Target, photosystem reaction center subunit H from Methanolobus: MKTGTAQGFLPADKMINVKVRNPEGEDLGKIKELMIDLRYGRIAYAVLSFSGLFGIAEKLFAIPWKSLTYLKEDKQFVLNVHKSILEESVGFDRVNWPLSDRRWLCDLYEEYKCEPYWTE

Starting design, a 68-residue minibinder: MTREEFRAGIRRVAIEALDRGLPEEYLYVFLSLVNPDGSPLPPDAFPSAQEAADIIEIVKEVEAERAQ

Structure prediction before any mutation:
Amino acid sequence: MKTGTAQGFLPADKMINVKVRNPEGEDLGKIKELMIDLRYGRIAYAVLSFSGLFGIAEKLFAIPWKSLTYLKEDKQFVLNVHKSILEESVGFDRVNWPLSDRRWLCDLYEEYKCEPYWTE
Amino acid sequence: MTREEFRAGIRRVAIEALDRGLPEEYLYVFLSLVNPDGSPLPPDAFPSAQEAADIIEIVKEVEAERAQ
């Protein structure tokens, strides 16, 4: 099943704690939460939990839903990001949870596509 | 596109994103998901290892300059 405009059904609880990898097979962590826009009944973004190197504290990343691809055969998501990118990034935690990042995240990834997901 | 054109574009996008208030927590991932002109990469695109390394270097440079 592809993310964004899905061509099937998957229970929400089957997406939580699902492994995320990149096309090279590097482990990027797992889905911690799905942030749902309650007005429109749509997933706005997924929260990726990345542990990285041994002993490093958990980092959280907000991933646009359209950037995730679900592979049914593997029961995993794919995200086209190198592990080194996540290792170098600070990420955020619950204290730094981005309260208003949905709007500017949409503006920076693709202004037109983010707007349609909540109006359609 | 040359590597230098890629780096120049990514740097411009990074500066613009930070100026518009993007938290640094998102910058690395964001730059991995866009073309050097700031438009979204298609879902099938995956940056090369060199491009990932350049993104990391550029973010560190931009952050250092802004801390001055």
């Amino acid at each position: 099943m592809k993310t964004g405009t899905a061509q099937g059904f998957l229970p929400a609880d089957k997406m939580i704690n699902v492994k995320v990898r990149n096309p090279e097979g590097e482990d990027l962590g797992k889905i911690k939460e799905l942030m749902i826009d309650l007005r429109y009944g749509r997933i706005a973004y997924a929260v990726l939990s990345f542990s990285g190197l041994f002993g490093i504290a958990e980092k959280l990343f907000a991933i646009p839903w359209k950037s995730l691809t679900y592979l049914k055969e593997d029961k995993q998501f794919v995200l086209n990001v190198h592990k080194s990118i996540l290792e170098e990034s600070v990420g955020f935690d619950r204290v730094n949870w981005p309260l208003s990042d949905r709007r500017w995240l949409c503006d920076l990834y693709e202004e037109y596509k983010c707007e349609p997901y909540w109006t359609e | 596109m040359t590597r230098e054109e890629f780096r120049a574009g990514i740097r411009r996008v990074a500066i613009e994103a930070l100026d518009r208030g993007l938290p640094e927590e998102y910058l690395y991932v964001f730059l991995s998901l866009v073309n050097p002109d700031g438009s979204p990469l298609p879902p099938d695109a995956f940056p090369s290892a060199q491009e990932a390394a350049d993104i990391i270097e550029i973010v560190k440079e931009v952050e250092a300059e802004r801390a001055q």

All structures and all effects of sequence changes described here were computed by a prediction model, and none was measured.

## Design 1: L22Y

The binder's Leu22, in a loop, rested against the target's Trp104 and Leu108. For the L22Y variant, predicted binding deteriorated. The tyrosine touched the target's Glu111 instead, and the binder's Leu33 lost contact with the target's Pro64. The larger, more polar ring probably fitted this hydrophobic patch less well than leucine.

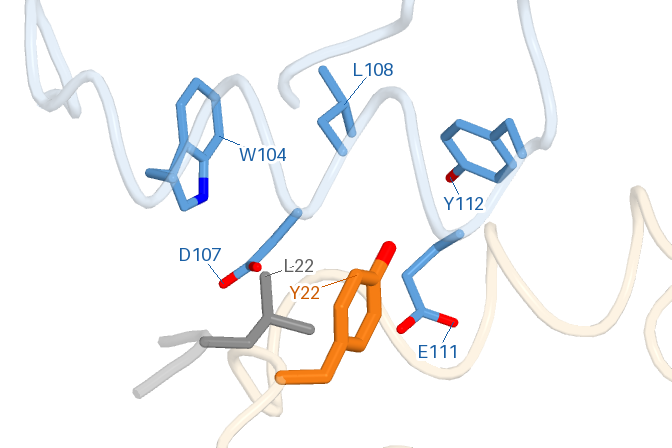
L22Y near the target's Trp104, Leu108 and Glu111, with the old side chain in gray, the new one in orange and target residues in blue. Throughout, dashed lines are the polar contacts of just the one model drawn; only those that persist from model to model count as bonds in the text.

## Design 2: P40W

Pro40, in the binder's long loop, only grazed the target's Glu110. The binder with P40W was expected to bind far less avidly than the starting design. The model could not place it with confidence. Tryptophan may have been too bulky here, or may have altered the shape of the loop.

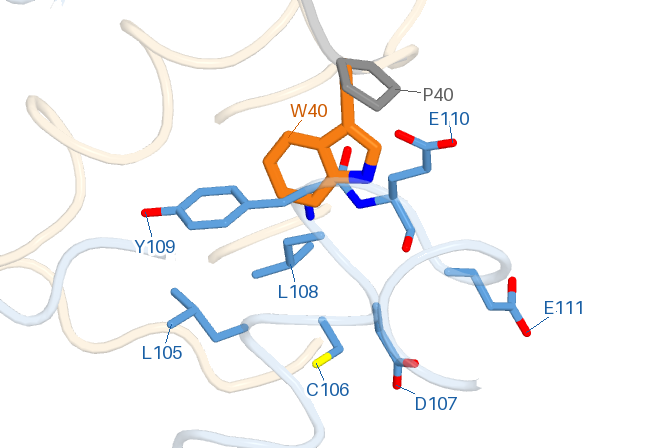
P40W laid onto the earlier pose, beside the target's Leu105 through Glu111.

## Design 3: E24D

The binder's Glu24, at the start of helix 2, made no consistent contact with the target. Per the model, binding after E24D moved neither up nor down, and the starting design stayed. Aspartate also remained clear of the target, so shortening the side chain while keeping its charge presumably mattered little.

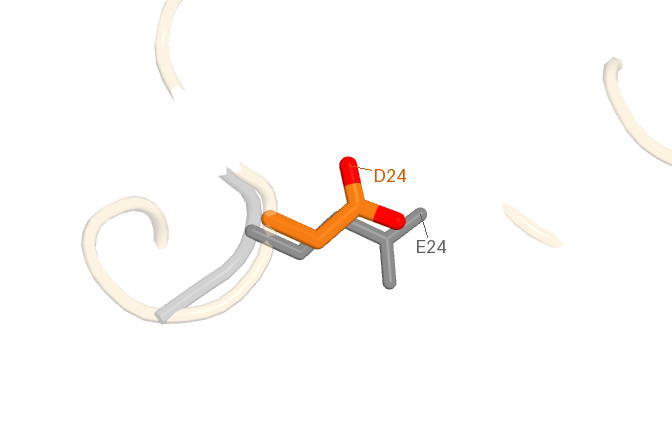
E24D, with no target residue close enough to be drawn.

## Design 4: E25G/S32L/F46I

In the binder's helix 2, Glu25 made a backbone hydrogen bond to the target's Ser89 and lay against Gly91 and Phe92, while Ser32 touched the target's Val81. The binder's loop residue Phe46 nestled among the target's Asn22, Pro23, Glu24, Asn80, Val81 and His82. With E25G/S32L/F46I, predicted binding went down sharply, and no reliable pose emerged. Losing such a well-surrounded ring was a plausible cause, though the edits could not be separated.

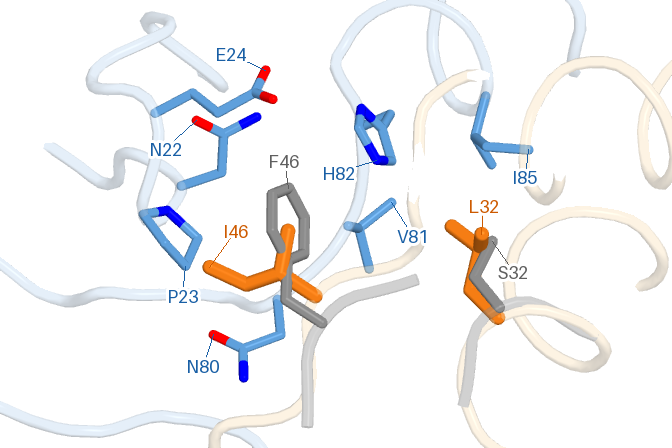
F46I and S32L laid onto the earlier pose, near the target's Pro23, Asn80, Val81, His82 and Ile85.

## Design 5: K60Y

Lys60, in the binder's helix 3, formed a salt bridge with the target's Glu88. Benchmarked against the starting design, the K60Y variant ranked far lower for predicted binding. Its placement on the target was uncertain. Tyrosine cannot supply a positive charge, which suggested that the ion pair mattered, although the ring's bulk may also have hurt.

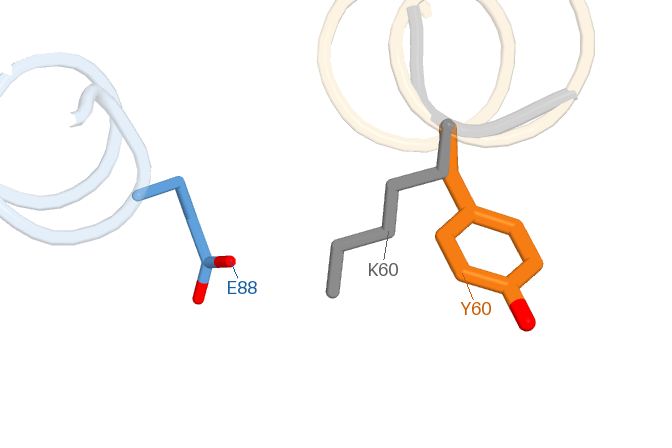
K60Y laid onto the earlier pose, opposite the target's Glu88.

## Design 6: E25G/Y26V/Y28F

These edits all fell in the binder's helix 2. Glu25 met the target's Ser89, Gly91 and Phe92, Tyr26 leaned on Ala62, Phe92 and Trp104, and Tyr28 lay over Glu88 and Ser89. Introduced together, E25G/Y26V/Y28F produced no net change in computed binding and were not kept. Gly25 only skimmed the target, Val26 still reached Phe92 and Trp104, and Phe28 added the target's Ile85. Gains may have offset losses, but none of the original side chains appeared indispensable.

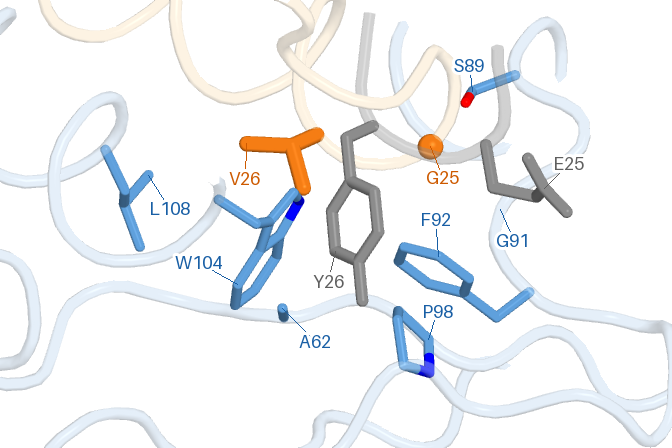
Y26V and E25G near the target's Ala62, Ser89, Gly91, Phe92 and Trp104.

## Design 7: A52D

Ala52, in the binder's helix 3, sat against the target's His82 and Ile85. For the A52D variant, modelled binding deteriorated severely. No dependable complex was predicted. A carboxylate pressed against isoleucine would probably have to shed water with little in return, in a space that had suited a methyl group.

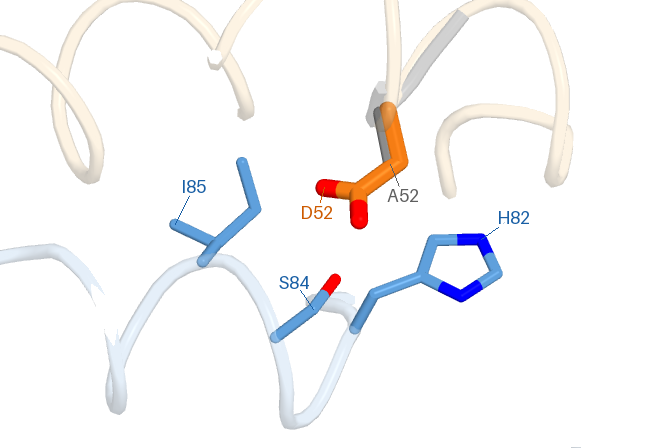
A52D laid onto the earlier pose, beside the target's His82, Ser84 and Ile85.

## Design 8: A45E

Ala45, in the binder's long loop, hydrogen-bonded through its backbone to the target's Asn80. The binder with A45E was expected to bind more avidly than the starting design, and it became the best design so far. Glu45 made the same backbone bond and nothing new, so the contacts did not explain the gain.

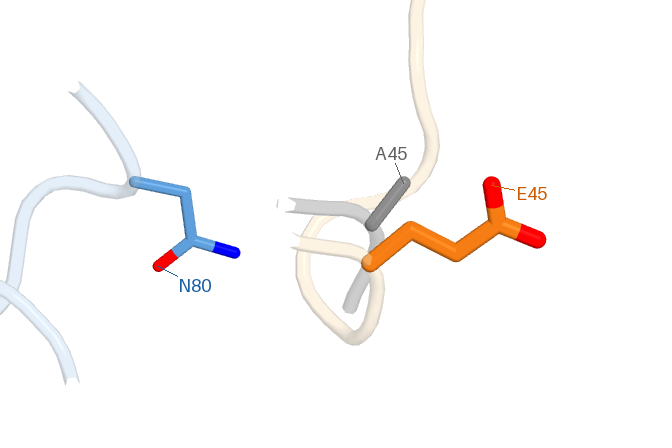
A45E beside the target's Asn80.

## Design 9: F46K

The binder's Phe46 still lay between the target's Asn22–Glu24 and Asn80–His82 loops. Per the model, binding after F46K moved steeply downward relative to the best design so far. The variant had no trustworthy pose. A flexible, charged chain was probably a poor substitute for a flat ring that could meet both loops at once.

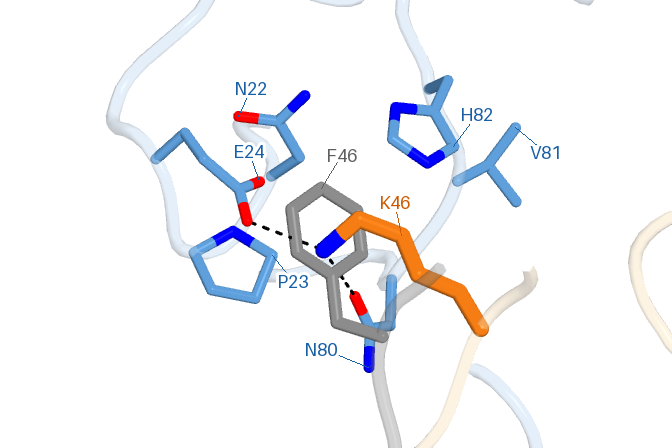
F46K among the target's Asn22, Pro23, Glu24, Asn80, Val81 and His82.

## Design 10: E25L/F30E/S48T

The binder's Glu25 contacted the target's Ser89, Gly91 and Phe92, its Phe30 brushed the target's Leu108, and its loop residue Ser48 made a backbone hydrogen bond to the target's His82. With E25L/F30E/S48T, predicted binding fell far below that of the best design so far, and the model settled on no convincing pose. Placing a charge near Leu108 may have been costly, but no edit was tested alone.

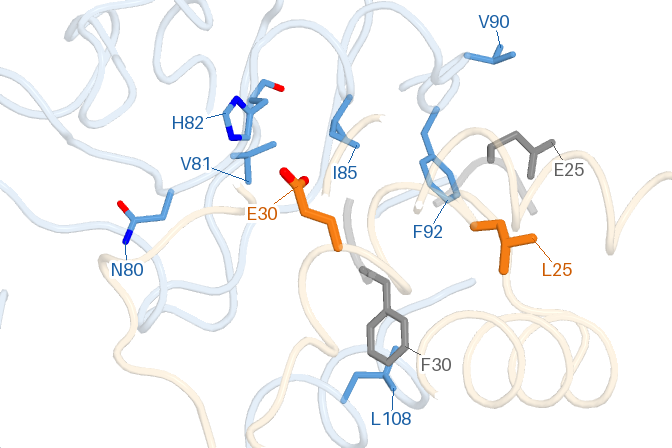
E25L and F30E laid onto the earlier pose, with the target's Ile85, Val90, Phe92 and Leu108.

## Design 11: P40L/P43T/F46I

In the binder's long loop, Pro40 now touched the target's Glu111, Pro43 made a backbone hydrogen bond to the target's Asn80, and Phe46 occupied its usual site. Benchmarked against the best design so far, P40L/P43T/F46I ranked far lower for predicted binding. Its pose could not be established. Removing two prolines may have loosened the loop, and isoleucine may have filled the ring's place poorly.

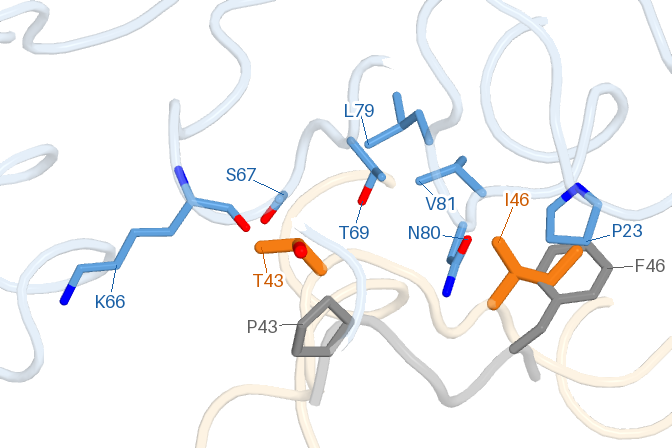
F46I and P43T laid onto the earlier pose, near the target's Pro23, Ser67, Leu79, Asn80 and Val81.

## Design 12: Y26H/F46M/I56F

The binder's Tyr26 here hydrogen-bonded to the backbone of the target's Ala62 and also touched Phe92, Trp97 and Trp104. Phe46 lay between the two target loops, and Ile56, in helix 3, met the target's Ser84, Ile85 and Glu88. Introduced into the best design so far, Y26H/F46M/I56F produced a large loss in computed binding. The complex was too uncertain to interpret. Replacing Phe46 was again a suspect, though either other edit could have contributed.

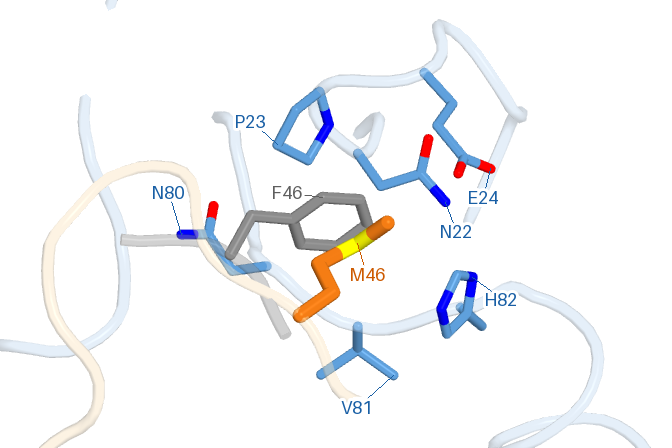
F46M among the target's Asn22, Pro23, Glu24, Asn80, Val81 and His82.

## Design 13: E25N/Y26Q/S48T

The binder's Glu25 lay along the target's Ser89, Gly91 and Phe92, Tyr26 bonded to the Ala62 backbone amid the target's aromatic residues, and Ser48 bonded through its backbone to His82. For the E25N/Y26Q/S48T variant, predicted binding improved. It became the best design so far, with A45E retained.

Asn25 kept the earlier contacts and added a hydrogen bond to the backbone of the target's Gly91. Gln26 preserved the Ala62 bond, still touched Phe92 and Trp104, and exchanged Trp97 for Phe61. Thr48 made only slight contact with His82. Elsewhere, the binder's Arg20 reached the target's Asp107, and its Tyr28 reached Ile85. Amide side chains pair well with exposed backbone, which may explain the gain, but no single edit could be credited.

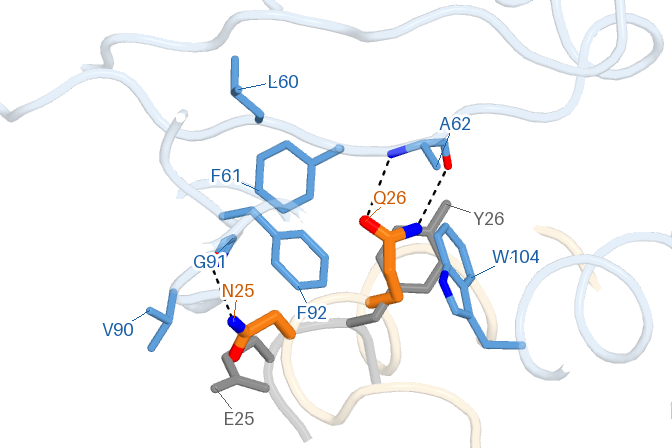
Y26Q and E25N near the target's Phe61, Ala62, Gly91, Phe92 and Trp104.

## Design 14: L22Y/Y28A/L33F

The binder's Leu22 touched the target's Trp104, Tyr28 covered Ile85, Glu88 and Ser89, and Leu33, in helix 2, met Pro64, Ser67 and Val81. The binder with L22Y/Y28A/L33F was expected to bind about as avidly as the best design so far, which stayed in place.

Tyr22 made no lasting contact and Ala28 kept only Ile85, while Phe33 left Pro64 and reached the target's Leu79 and Tyr112. The binder's Asn25 traded its Ser89 bond for a backbone-to-backbone bond with Gly91, and its Arg20 and Ser32 lost their contacts. The larger ring at 33 may have compensated for these losses.

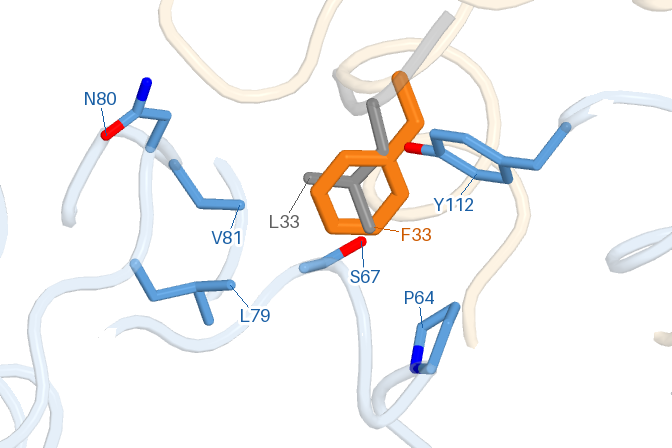
L33F near the target's Pro64, Ser67, Leu79, Val81 and Tyr112.

## Design 15: F46K

F46K was tried again, now alongside E25N/Y26Q/S48T, with the binder's Phe46 still between the same target loops. Per the model, binding moved downward relative to the best design so far. This time a pose emerged, in which Lys46 formed a salt bridge with the target's Glu24 and a hydrogen bond to Asn80, but no longer touched Asn22 or Pro23. The binder's Asp44 gained a backbone bond to Asn80, while its Arg20, Tyr28 and Leu33 lost contacts. The new polar interactions apparently did not repay the loss of the ring.

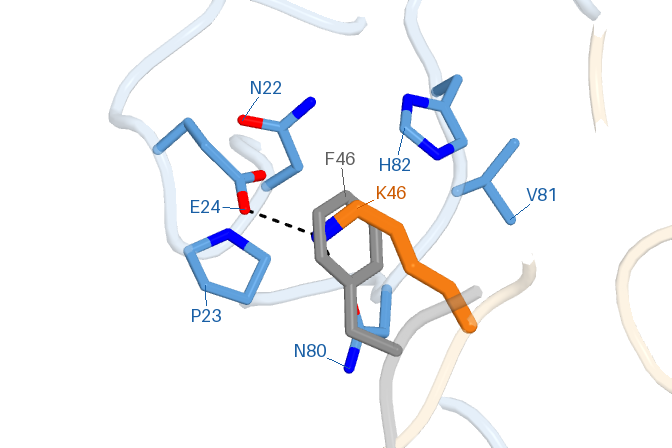
F46K near the target's Pro23, Glu24, Asn80, Val81 and His82.

## Design 16: V29F

Val29, in the binder's helix 2, rested on the target's Phe61. With V29F, predicted binding went down a long way from the best design so far. Phe29 additionally reached the target's Val81, Leu86 and Tyr112, but the whole binder shifted. Its Leu33 and Pro40 picked up the target's Tyr112 and Lys113, while its Pro23 came away from Phe92 and Trp104, and its Arg20 from Asp107. The ring was probably too large to fit without displacing the helix.

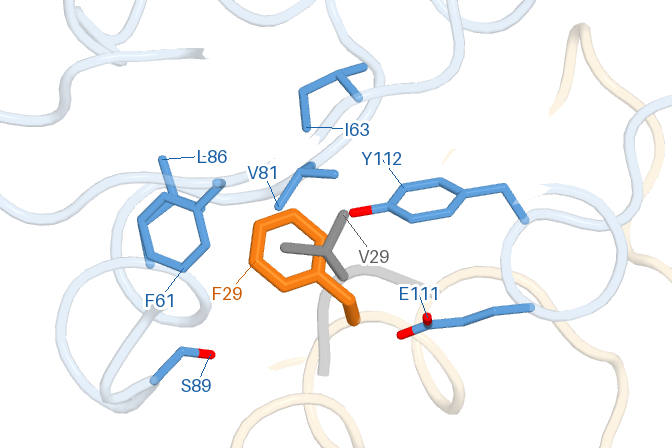
V29F among the target's Phe61, Ile63, Val81, Leu86 and Tyr112.

## Design 17: P40L

The binder's Pro40 had no steady partner on the target at this stage. Benchmarked against the best design so far, the P40L variant ranked about equally for predicted binding and was not adopted. Leu40 only grazed the target's Ser67 and Leu108. This peripheral position therefore seemed not to require proline, and the earlier result with tryptophan may have reflected its size.

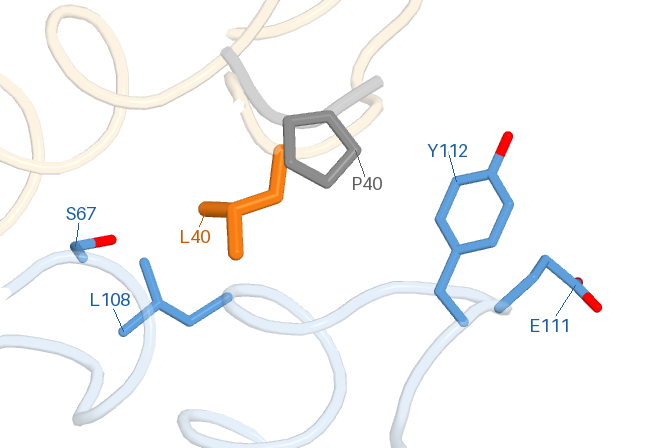
P40L near the target's Ser67, Leu108, Glu111 and Tyr112.

## Design 18: L22Y/F46K/E63R

The binder's Leu22 touched the target's Trp104, Phe46 lay between the target loops, and Glu63, in helix 3, had no regular contact. Introduced into the best design so far, L22Y/F46K/E63R produced a large loss in computed binding. Tyr22 moved to the target's Asp107, Lys46 again bonded to the target's Glu24 and Asn80, and Arg63 found no partner. The binder's Arg20, Tyr28 and Ser32 lost contacts. L22Y and F46K had each been unfavorable alone, so their costs may have added up, while the role of E63R remained unknown.

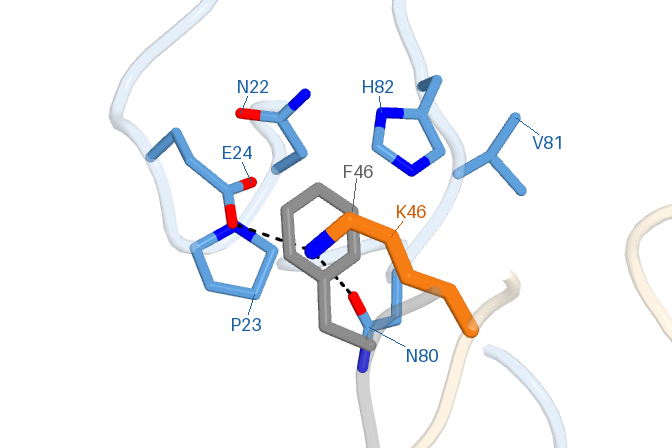
F46K beside the target's Asn22–Glu24 and Asn80–His82 segments.

## Design 19: L22Y/P40L/F46K

The binder's Leu22 and Phe46 began with those same partners, and its Pro40 with none. For the L22Y/P40L/F46K variant, modelled binding deteriorated relative to the best design so far. Tyr22 stayed on the target's Trp104, Leu40 reached Pro64, and Lys46 repeated its bonds to the target's Glu24 and Asn80. Several smaller contacts rearranged, with the binder's Ser32 moving from Val81 to Ile85 and its Arg20 leaving Asp107. The result was consistent with a continuing penalty for lysine at 46.

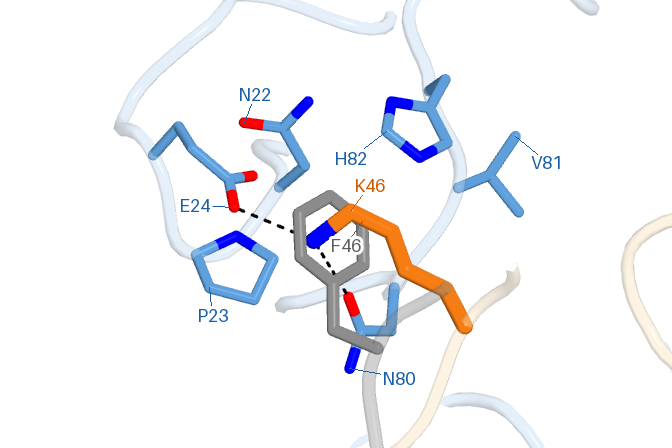
F46K with the target's Asn22, Pro23, Glu24, Asn80, Val81 and His82.

## The final design and what the target wants

The best design overall was design 13, carrying E25N/Y26Q/A45E/S48T. Its interface was modelled with confidence, and its predicted binding was far better than that of the starting design.

Final sequence: MTREEFRAGIRRVAIEALDRGLPENQLYVFLSLVNPDGSPLPPDEFPTAQEAADIIEIVKEVEAERAQ

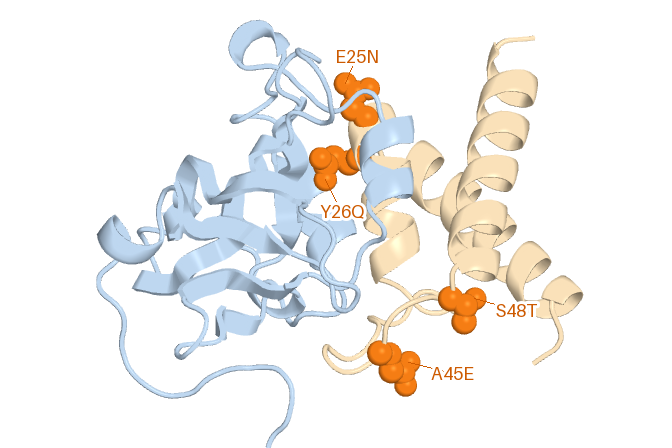
The final complex, with the target in pale blue, the binder in pale orange and the side chains that differ from the start as orange spheres.

The predictions favored phenylalanine at binder position 46, between the target's Asn22–Glu24 and Asn80–His82 loops. Every variant that replaced it fared worse, even when lysine gained a salt bridge, although only lysine was tested alone. Around it, binder residues 43, 45 and 47 held the target's Asn80 and His82 through backbone hydrogen bonds. Glutamate was preferred to alanine at 45, for no evident reason.

On the binder's helix 2, the predictions favored Asn25 and Gln26, introduced together with Thr48, as partners for the backbone of the target's Gly91 and Ala62. They also favored a compact hydrophobic residue at 29, against the target's Phe61, and leucine over tyrosine at 22, against Trp104. On helix 3, they favored a small nonpolar residue at 52, against the target's His82 and Ile85, and a positive charge at 60, opposite Glu88. The binder's Ile55 and Ile56 also covered Ile85, but neither was varied alone.

There was some latitude at binder position 24 and, within combined edits, at 28 and 33, while position 40 accepted leucine. The changes to avoid, by these predictions, were large rings at 29 or 40, a negative charge at 52, and the loss of Phe46 or Lys60.